Q: What surface of the target does this binder cover?

A: The binder, a nanobody, lies across strands and adjoining loops of a GIY-YIG domain-containing protein from Phytophthora, where hydrophobic and charged side chains mingle. All structures and outcomes here are computed predictions, not laboratory measurements.

Q: I number each chain sequentially, without an antibody scheme.

Target: MIGHIYRVIHLESDVQYVGSTLNEPLKRWQKHKQHYHEWVNDKRGKCEIYPYFQEHGINKFKLIPIKTYDVVERKHLEAYESLWISKLACVNKVNPFQIKKTIQKAAL

Starting binder: DVQLQESGGGLVQAGGSLRLSCAASGSTSGIDSYGWWRQAPGKEREFVARIFTDGDTNLADSVKGRFTISIDSAENTLALQMNRLKPEDTAVYYCFAWDGRKYWGQGTQVTVSS

Folding the sequences together gives this model.
Amino acid sequence: MIGHIYRVIHLESDVQYVGSTLNEPLKRWQKHKQHYHEWVNDKRGKCEIYPYFQEHGINKFKLIPIKTYDVVERKHLEAYESLWISKLACVNKVNPFQIKKTIQKAAL
Amino acid sequence: DVQLQESGGGLVQAGGSLRLSCAASGSTSGIDSYGWWRQAPGKEREFVARIFTDGDTNLADSVKGRFTISIDSAENTLALQMNRLKPEDTAVYYCFAWDGRKYWGQGTQVTVSS
């Protein structure tokens, strides 16, 4: 099955969020908008990009598809997403895929 | 992976025009946007303009109506047309490219005299 890795970026800064979907990326973007409004109304848990949507206005953000993968299951896609999160300066705080890990803090 | 080289900076009188260029080389196939940031002496670097490979553009409010960003895909060059320049536009202008990681040029000085 085909999975998509994408970024949600702020148009006027280097704020970005990394995500993944097995759905069409544009449909995923509509879901992000819906879920953000639910979070504003206390009906959904926080995503790390939501405070930035609230600060700048969600119309100042753009979803950019960046990579596709042929995956066997959702956890396979989540592993690719975790690699992208680790490579980029992004606002994600929790990796969606956690393997038993050797904790190494990279000095940046 | 991506090398950026700016050109076209210099000294210009207020009200004048200048065209900056940025040549991109290396592994450019993953780039989704290009743009310009600037840094005046004693100030933080600030956003100027961005163009996405799908053609979308975004400009800072301070330059809307005066600056135009474009890309020449045949020559793989980014341009910033700057019209009606003001002394407050004086800065080092940096080309950047973005594939999720930022790539910066070395900068080109633009000086607008009154």

The best design so far is the baseline. Its Gly100, in CDR3, makes a backbone hydrogen bond to target Gln16. What does G100Q do?

A: Predicted binding is greatly reduced. The mutant has no reliable placement on the target, so contacts cannot explain why.

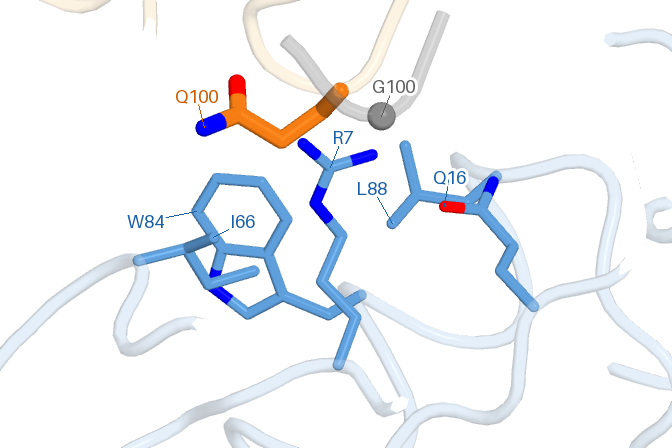
G100Q near target Arg7, Gln16 and Trp84, with the old residue gray, the new one orange and target residues blue. Here and below, any dashes link polar atoms that lie close in one sampled model; some don't hold up in repeat predictions, and the text doesn't count them.

Q: In CDR1, Asp32 forms a salt bridge with target Arg7 and rests against target Ile64. What about D32Y?

A: The calculation strongly disfavors it and finds no convincing binding mode. Losing the charge pair is a plausible cause.

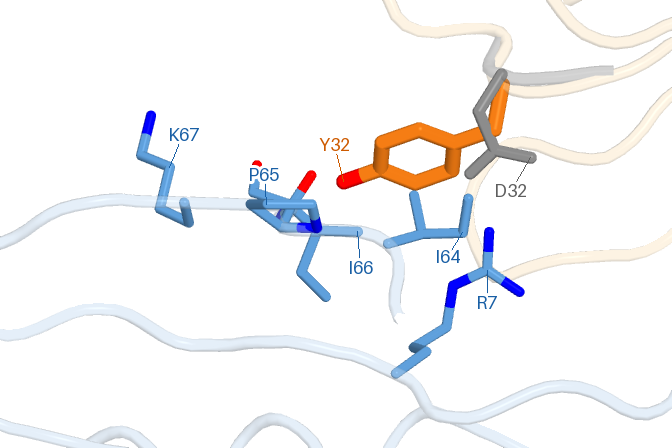
D32Y laid onto the earlier pose, near target Arg7, Ile64 and Ile66.

Q: In CDR2, Arg50 hydrogen-bonds to the backbone of target His10 and Ser13, and Asp56 pairs with target Lys62. In CDR3, Arg101 grazes target Leu88. How do R50A, D56T, G100R and R101D fare together?

A: Predicted binding falls sharply. The complex becomes uncertain, and no single mutation can take the blame.

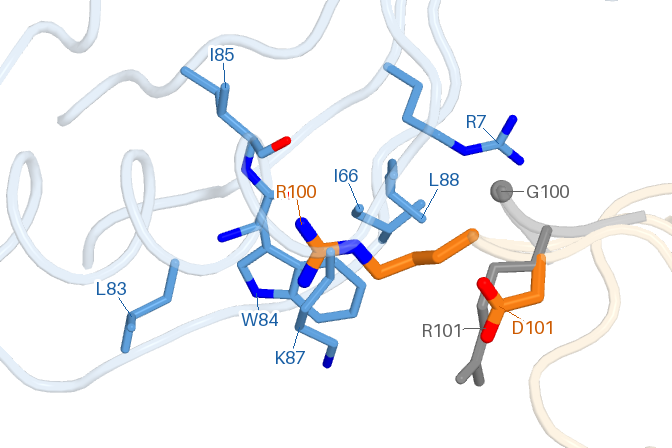
G100R and R101D laid onto the earlier pose, near target Arg7, Trp84 and Leu88.

Q: Asp54 in CDR2 also forms a salt bridge with target Lys62. What happens with D54N?

A: Predicted binding is essentially unchanged, so the baseline stays. The neutral Asn54 only brushes the lysine, and binder Asn58 loses its hydrogen bond to target Glu12. The bridge seems dispensable, perhaps because binder Asp56 supplies another.

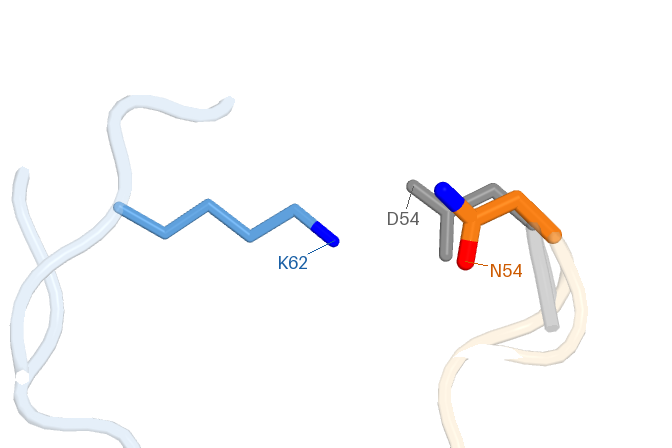
D54N beside target Lys62, with the old binder laid onto the new pose.

Q: Besides bonding to target Glu12, Asn58 in CDR2 touches target Leu11. And N58P?

A: It is favored by the calculation and becomes the baseline. Pro58 keeps the leucine contact without the hydrogen bond, while framework Trp37 loses touch with target Ser13. Proline may help by stiffening the backbone, but the contacts show no obvious gain.

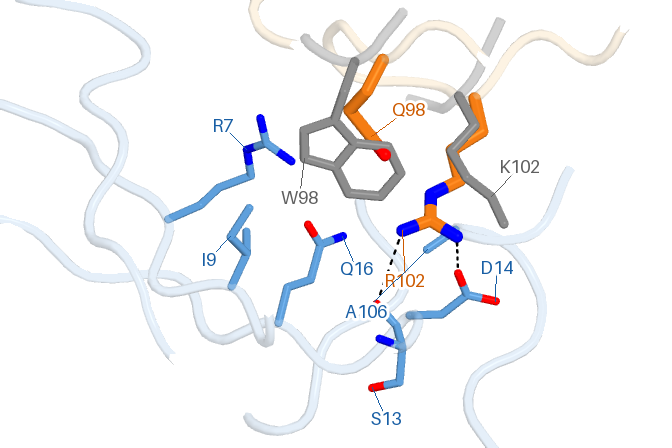
W98Q and K102R.Q: One mutant comes just before N58P and is compared with the starting binder. There, CDR3's Trp98 touches target Arg7, Asp14 and Gln16, and binder Lys102 pairs with target Asp14. What comes of N58H, W98Q, G100L and K102R?

A: Predicted binding stays about level, and none is carried forward. His58 touches target Leu11, Glu12 and Lys60, keeping the hydrogen bond, and Arg102 preserves the salt bridge. Gln98 scarcely reaches target Arg7, but Leu100 meets target Trp84. Gains and losses may cancel. The baseline from here therefore carries N58P alone.

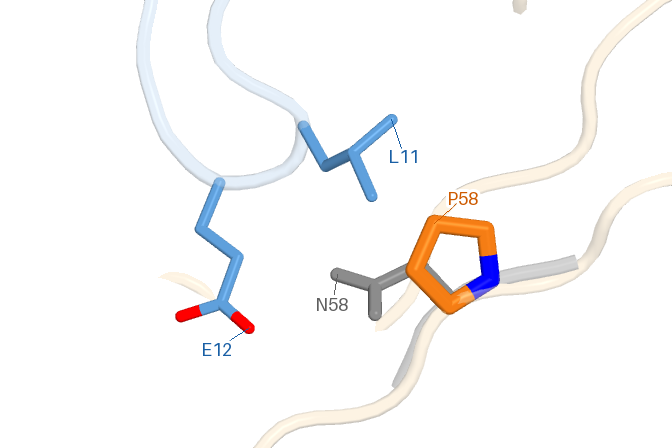
N58P beside target Leu11 and Glu12.

Q: Phe52 in CDR2 lies against target Ile9, Leu11, Lys62 and Ile64. How does F52H do?

A: It is strongly disfavored by the calculation. His52 keeps only target Leu11 and Lys62, and binder Lys64 comes near the like-charged target Lys60. A polar ring probably suits this greasy patch poorly.

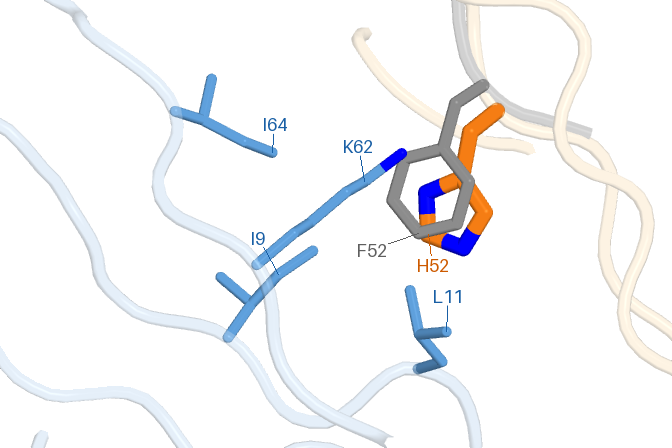
F52H among target Ile9, Leu11, Lys62 and Ile64.

Q: And F52L, at the same patch?

A: Predicted binding is improved, and Leu52 joins Pro58 in the baseline. It touches only target Leu11, while binder Trp37 gains target Ser13 and Asp14. The same two lysines approach here, so their repulsion is unlikely to explain the histidine result. Hydrophobic character seems to matter more than reach.

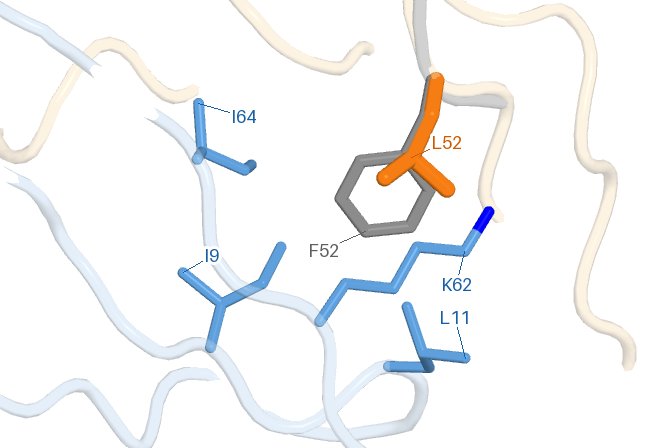
F52L near target Ile9, Leu11, Lys62 and Ile64, with the old binder laid onto the new pose.

Q: What about D56T alone, replacing an aspartate paired with target Lys62?

A: The calculation is about indifferent, and Asp56 stays. Thr56 makes no lasting contact, but binder Asp54 may be partner enough for the lysine.

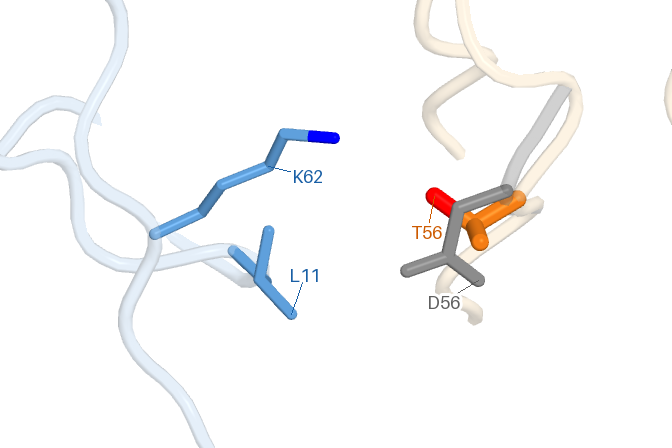
D56T near target Leu11 and Lys62.

Q: Binder Trp98 now covers target Arg7, Ile9, Asp14, Val15 and Gln16. What does W98D do?

A: Predicted binding hardly moves, so the baseline holds. Asp98 forms a salt bridge with target Arg7, which may offset the lost packing. Binder Arg50 gives up its bonds to target His10 and Ser13 and settles against target Leu11.

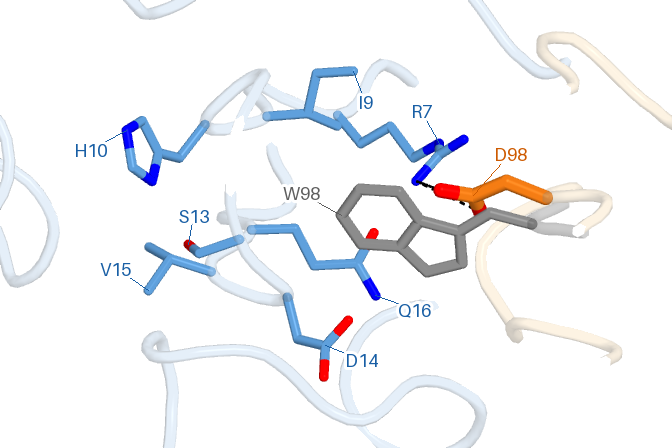
W98D near target Arg7, Ile9, Asp14 and Gln16.

Q: Binder Pro58 touches target Leu11, and Asp99 in CDR3 only skims target Arg7. What if P58A, W98F, D99T and G100Y are combined?

A: Predicted binding is much reduced, with no dependable structure to interpret. Replacing Gly100 is one suspect, though this mutant does not isolate it.

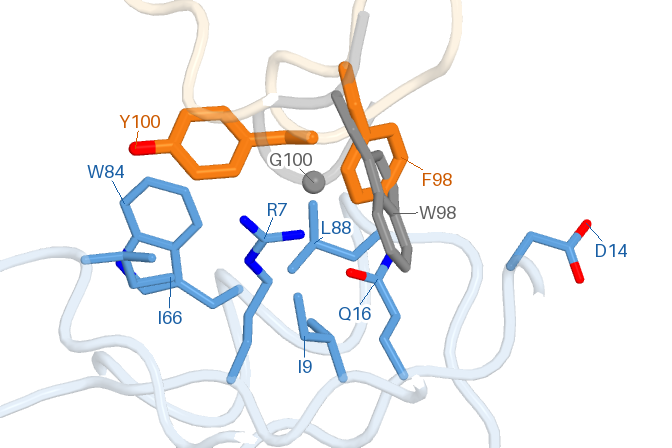
W98F and G100Y near target Arg7, Gln16 and Trp84.

Q: And D99W alone, at that slight contact with target Arg7?

A: The calculation heavily disfavors it. The binder has no trustworthy placement, leaving the cause unclear.

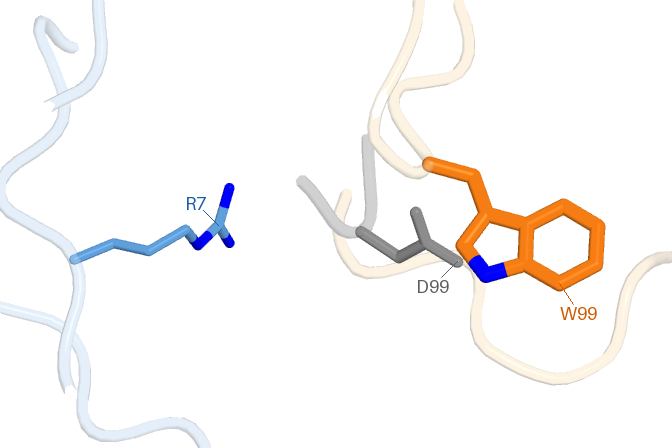
D99W beside target Arg7.

Q: Gly30 in CDR1 has no steady target contact. How does G30D fare with P58H, W98D and D99W?

A: Predicted binding is improved, and all four enter the baseline. Asp30 still makes no steady contact. His58 touches target Leu11 and hydrogen-bonds to target Glu12. Asp98 pairs with target Arg7, while Trp99 lies against target Trp84, Lys87 and Leu88. Binder Arg50 now rests on target Ile9 and Leu11, near the like-charged Arg7.

Neither CDR3 mutation is favored alone, so they may cooperate, with the smaller Asp98 letting Trp99 reach the helix. The other two mutations could also contribute.

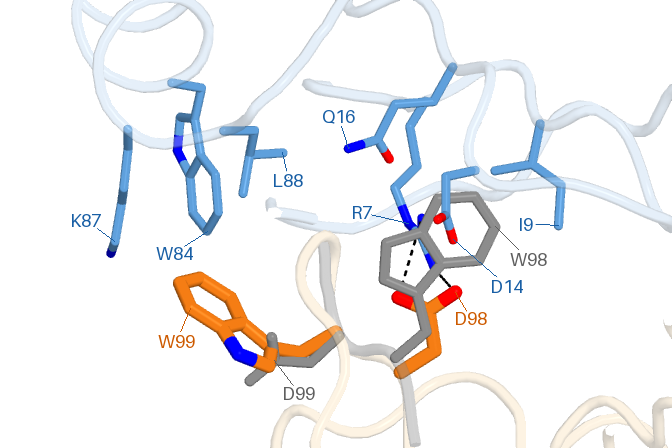
W98D and D99W near target Arg7, Trp84, Lys87 and Leu88.

Q: Binder Gly100 still bonds to target Gln16. What does G100F do here?

A: Predicted binding drops steeply. Phe100 lacks that bond and touches target Trp84, Lys87 and Leu88, while binder Asp32 loses target Ile64. The ring may compete with binder Trp99 for the same surface.

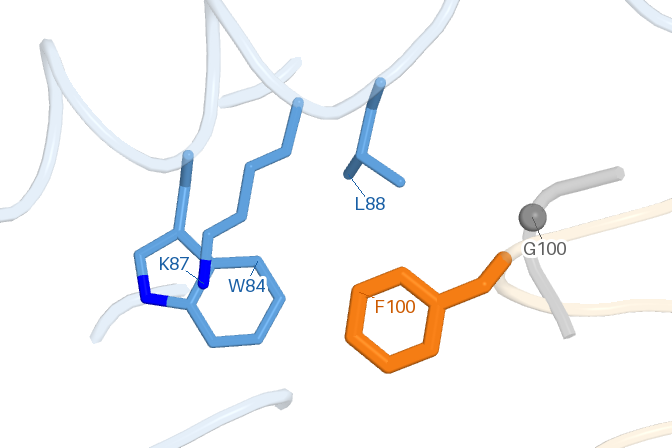
G100F near target Trp84, Lys87 and Leu88, with the old binder laid onto the new pose.

Q: Binder Leu52 now touches target Lys62 and Ile64. Binder Arg101 bonds to the backbone of target Lys87, near target Lys93. What about L52F, W99D, G100L and R101L?

A: The mutant is strongly disfavored by the calculation. Phe52 regains its broad contacts and Leu100 meets target Arg7, Ile66 and Trp84, but Asp99 and Leu101 hold nothing steadily. Their lost grip on the helix may outweigh the added packing.

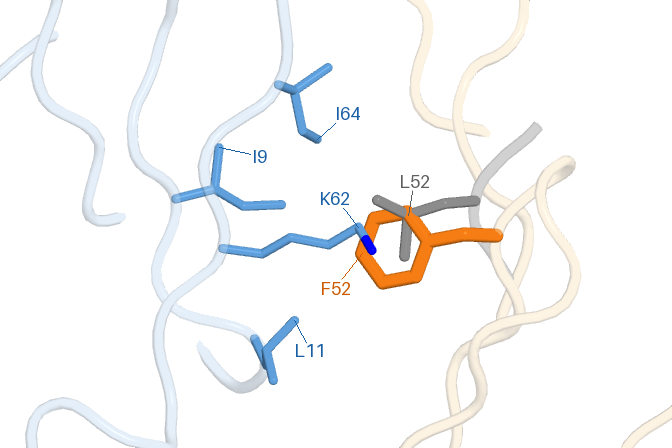
L52F among target Ile9, Leu11, Lys62 and Ile64.

Q: Leu59 in CDR2 lightly touches target Glu12. How does L59T do with the CDR3 mutations D98W, G100L and R101P?

A: Predicted binding is greatly reduced, and the binder shifts. Thr59 remains peripheral, Trp98 touches target Gln16, Leu100 touches target Leu88, and Pro101 has no stable partner. Losing the salt bridge and hydrogen bonds from these CDR3 positions probably contributes.

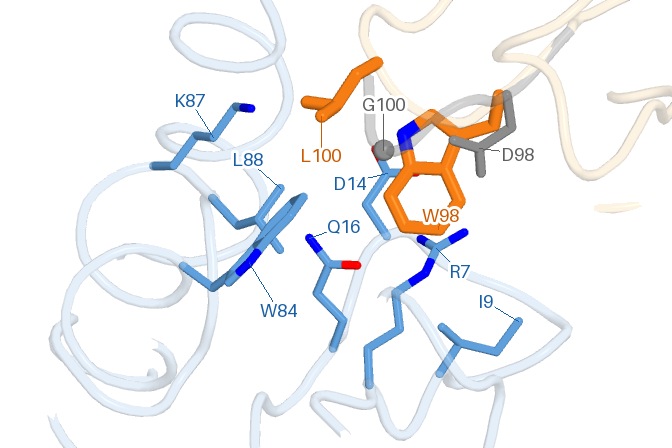
G100L and D98W near target Arg7, Gln16 and Leu88, with the old binder laid onto the new pose.

Q: Which design is best overall?

A: The one carrying G30D, F52L, N58H, W98D and D99W relative to the start. Its predicted binding is greatly improved, and its interface is modelled with confidence.

Final binder: DVQLQESGGGLVQAGGSLRLSCAASGSTSDIDSYGWWRQAPGKEREFVARILTDGDTHLADSVKGRFTISIDSAENTLALQMNRLKPEDTAVYYCFADWGRKYWGQGTQVTVSS

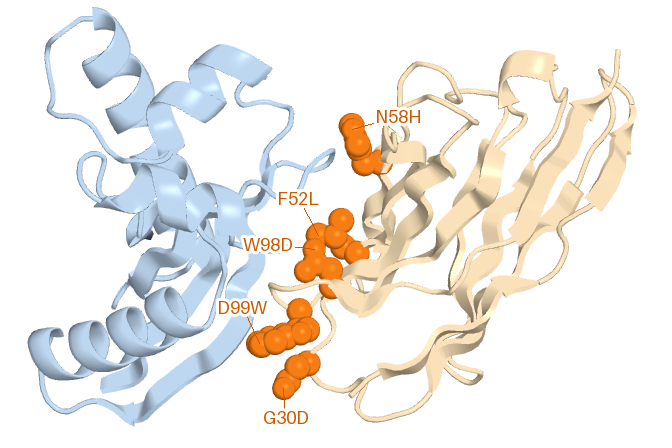
The final complex, with the target pale blue, the binder pale orange and side chains that differ from the start as orange spheres.

Q: What does this target want from a binder?

A: The predictions favor acidic side chains at binder positions 32 and 98 facing target Arg7, with Trp99 against target Trp84, Lys87 and Leu88. They favor hydrophobic leucine at 52, and a residue at 58 that covers target Leu11, as proline and histidine do. Binder Trp37, Phe47 and Arg50 also line the target loop from Leu11 to Ser13, and Lys102 pairs with target Asp14. Binder Asp54 and Asp56 meet target Lys62, though either charge seems expendable alone.

The predictions argue against tyrosine at 32, histidine at 52 and neighboring tryptophans at 98 and 99. They also favor keeping Gly100 and its bond to target Gln16: every mutant replacing it is strongly disfavored, except one combination that breaks even.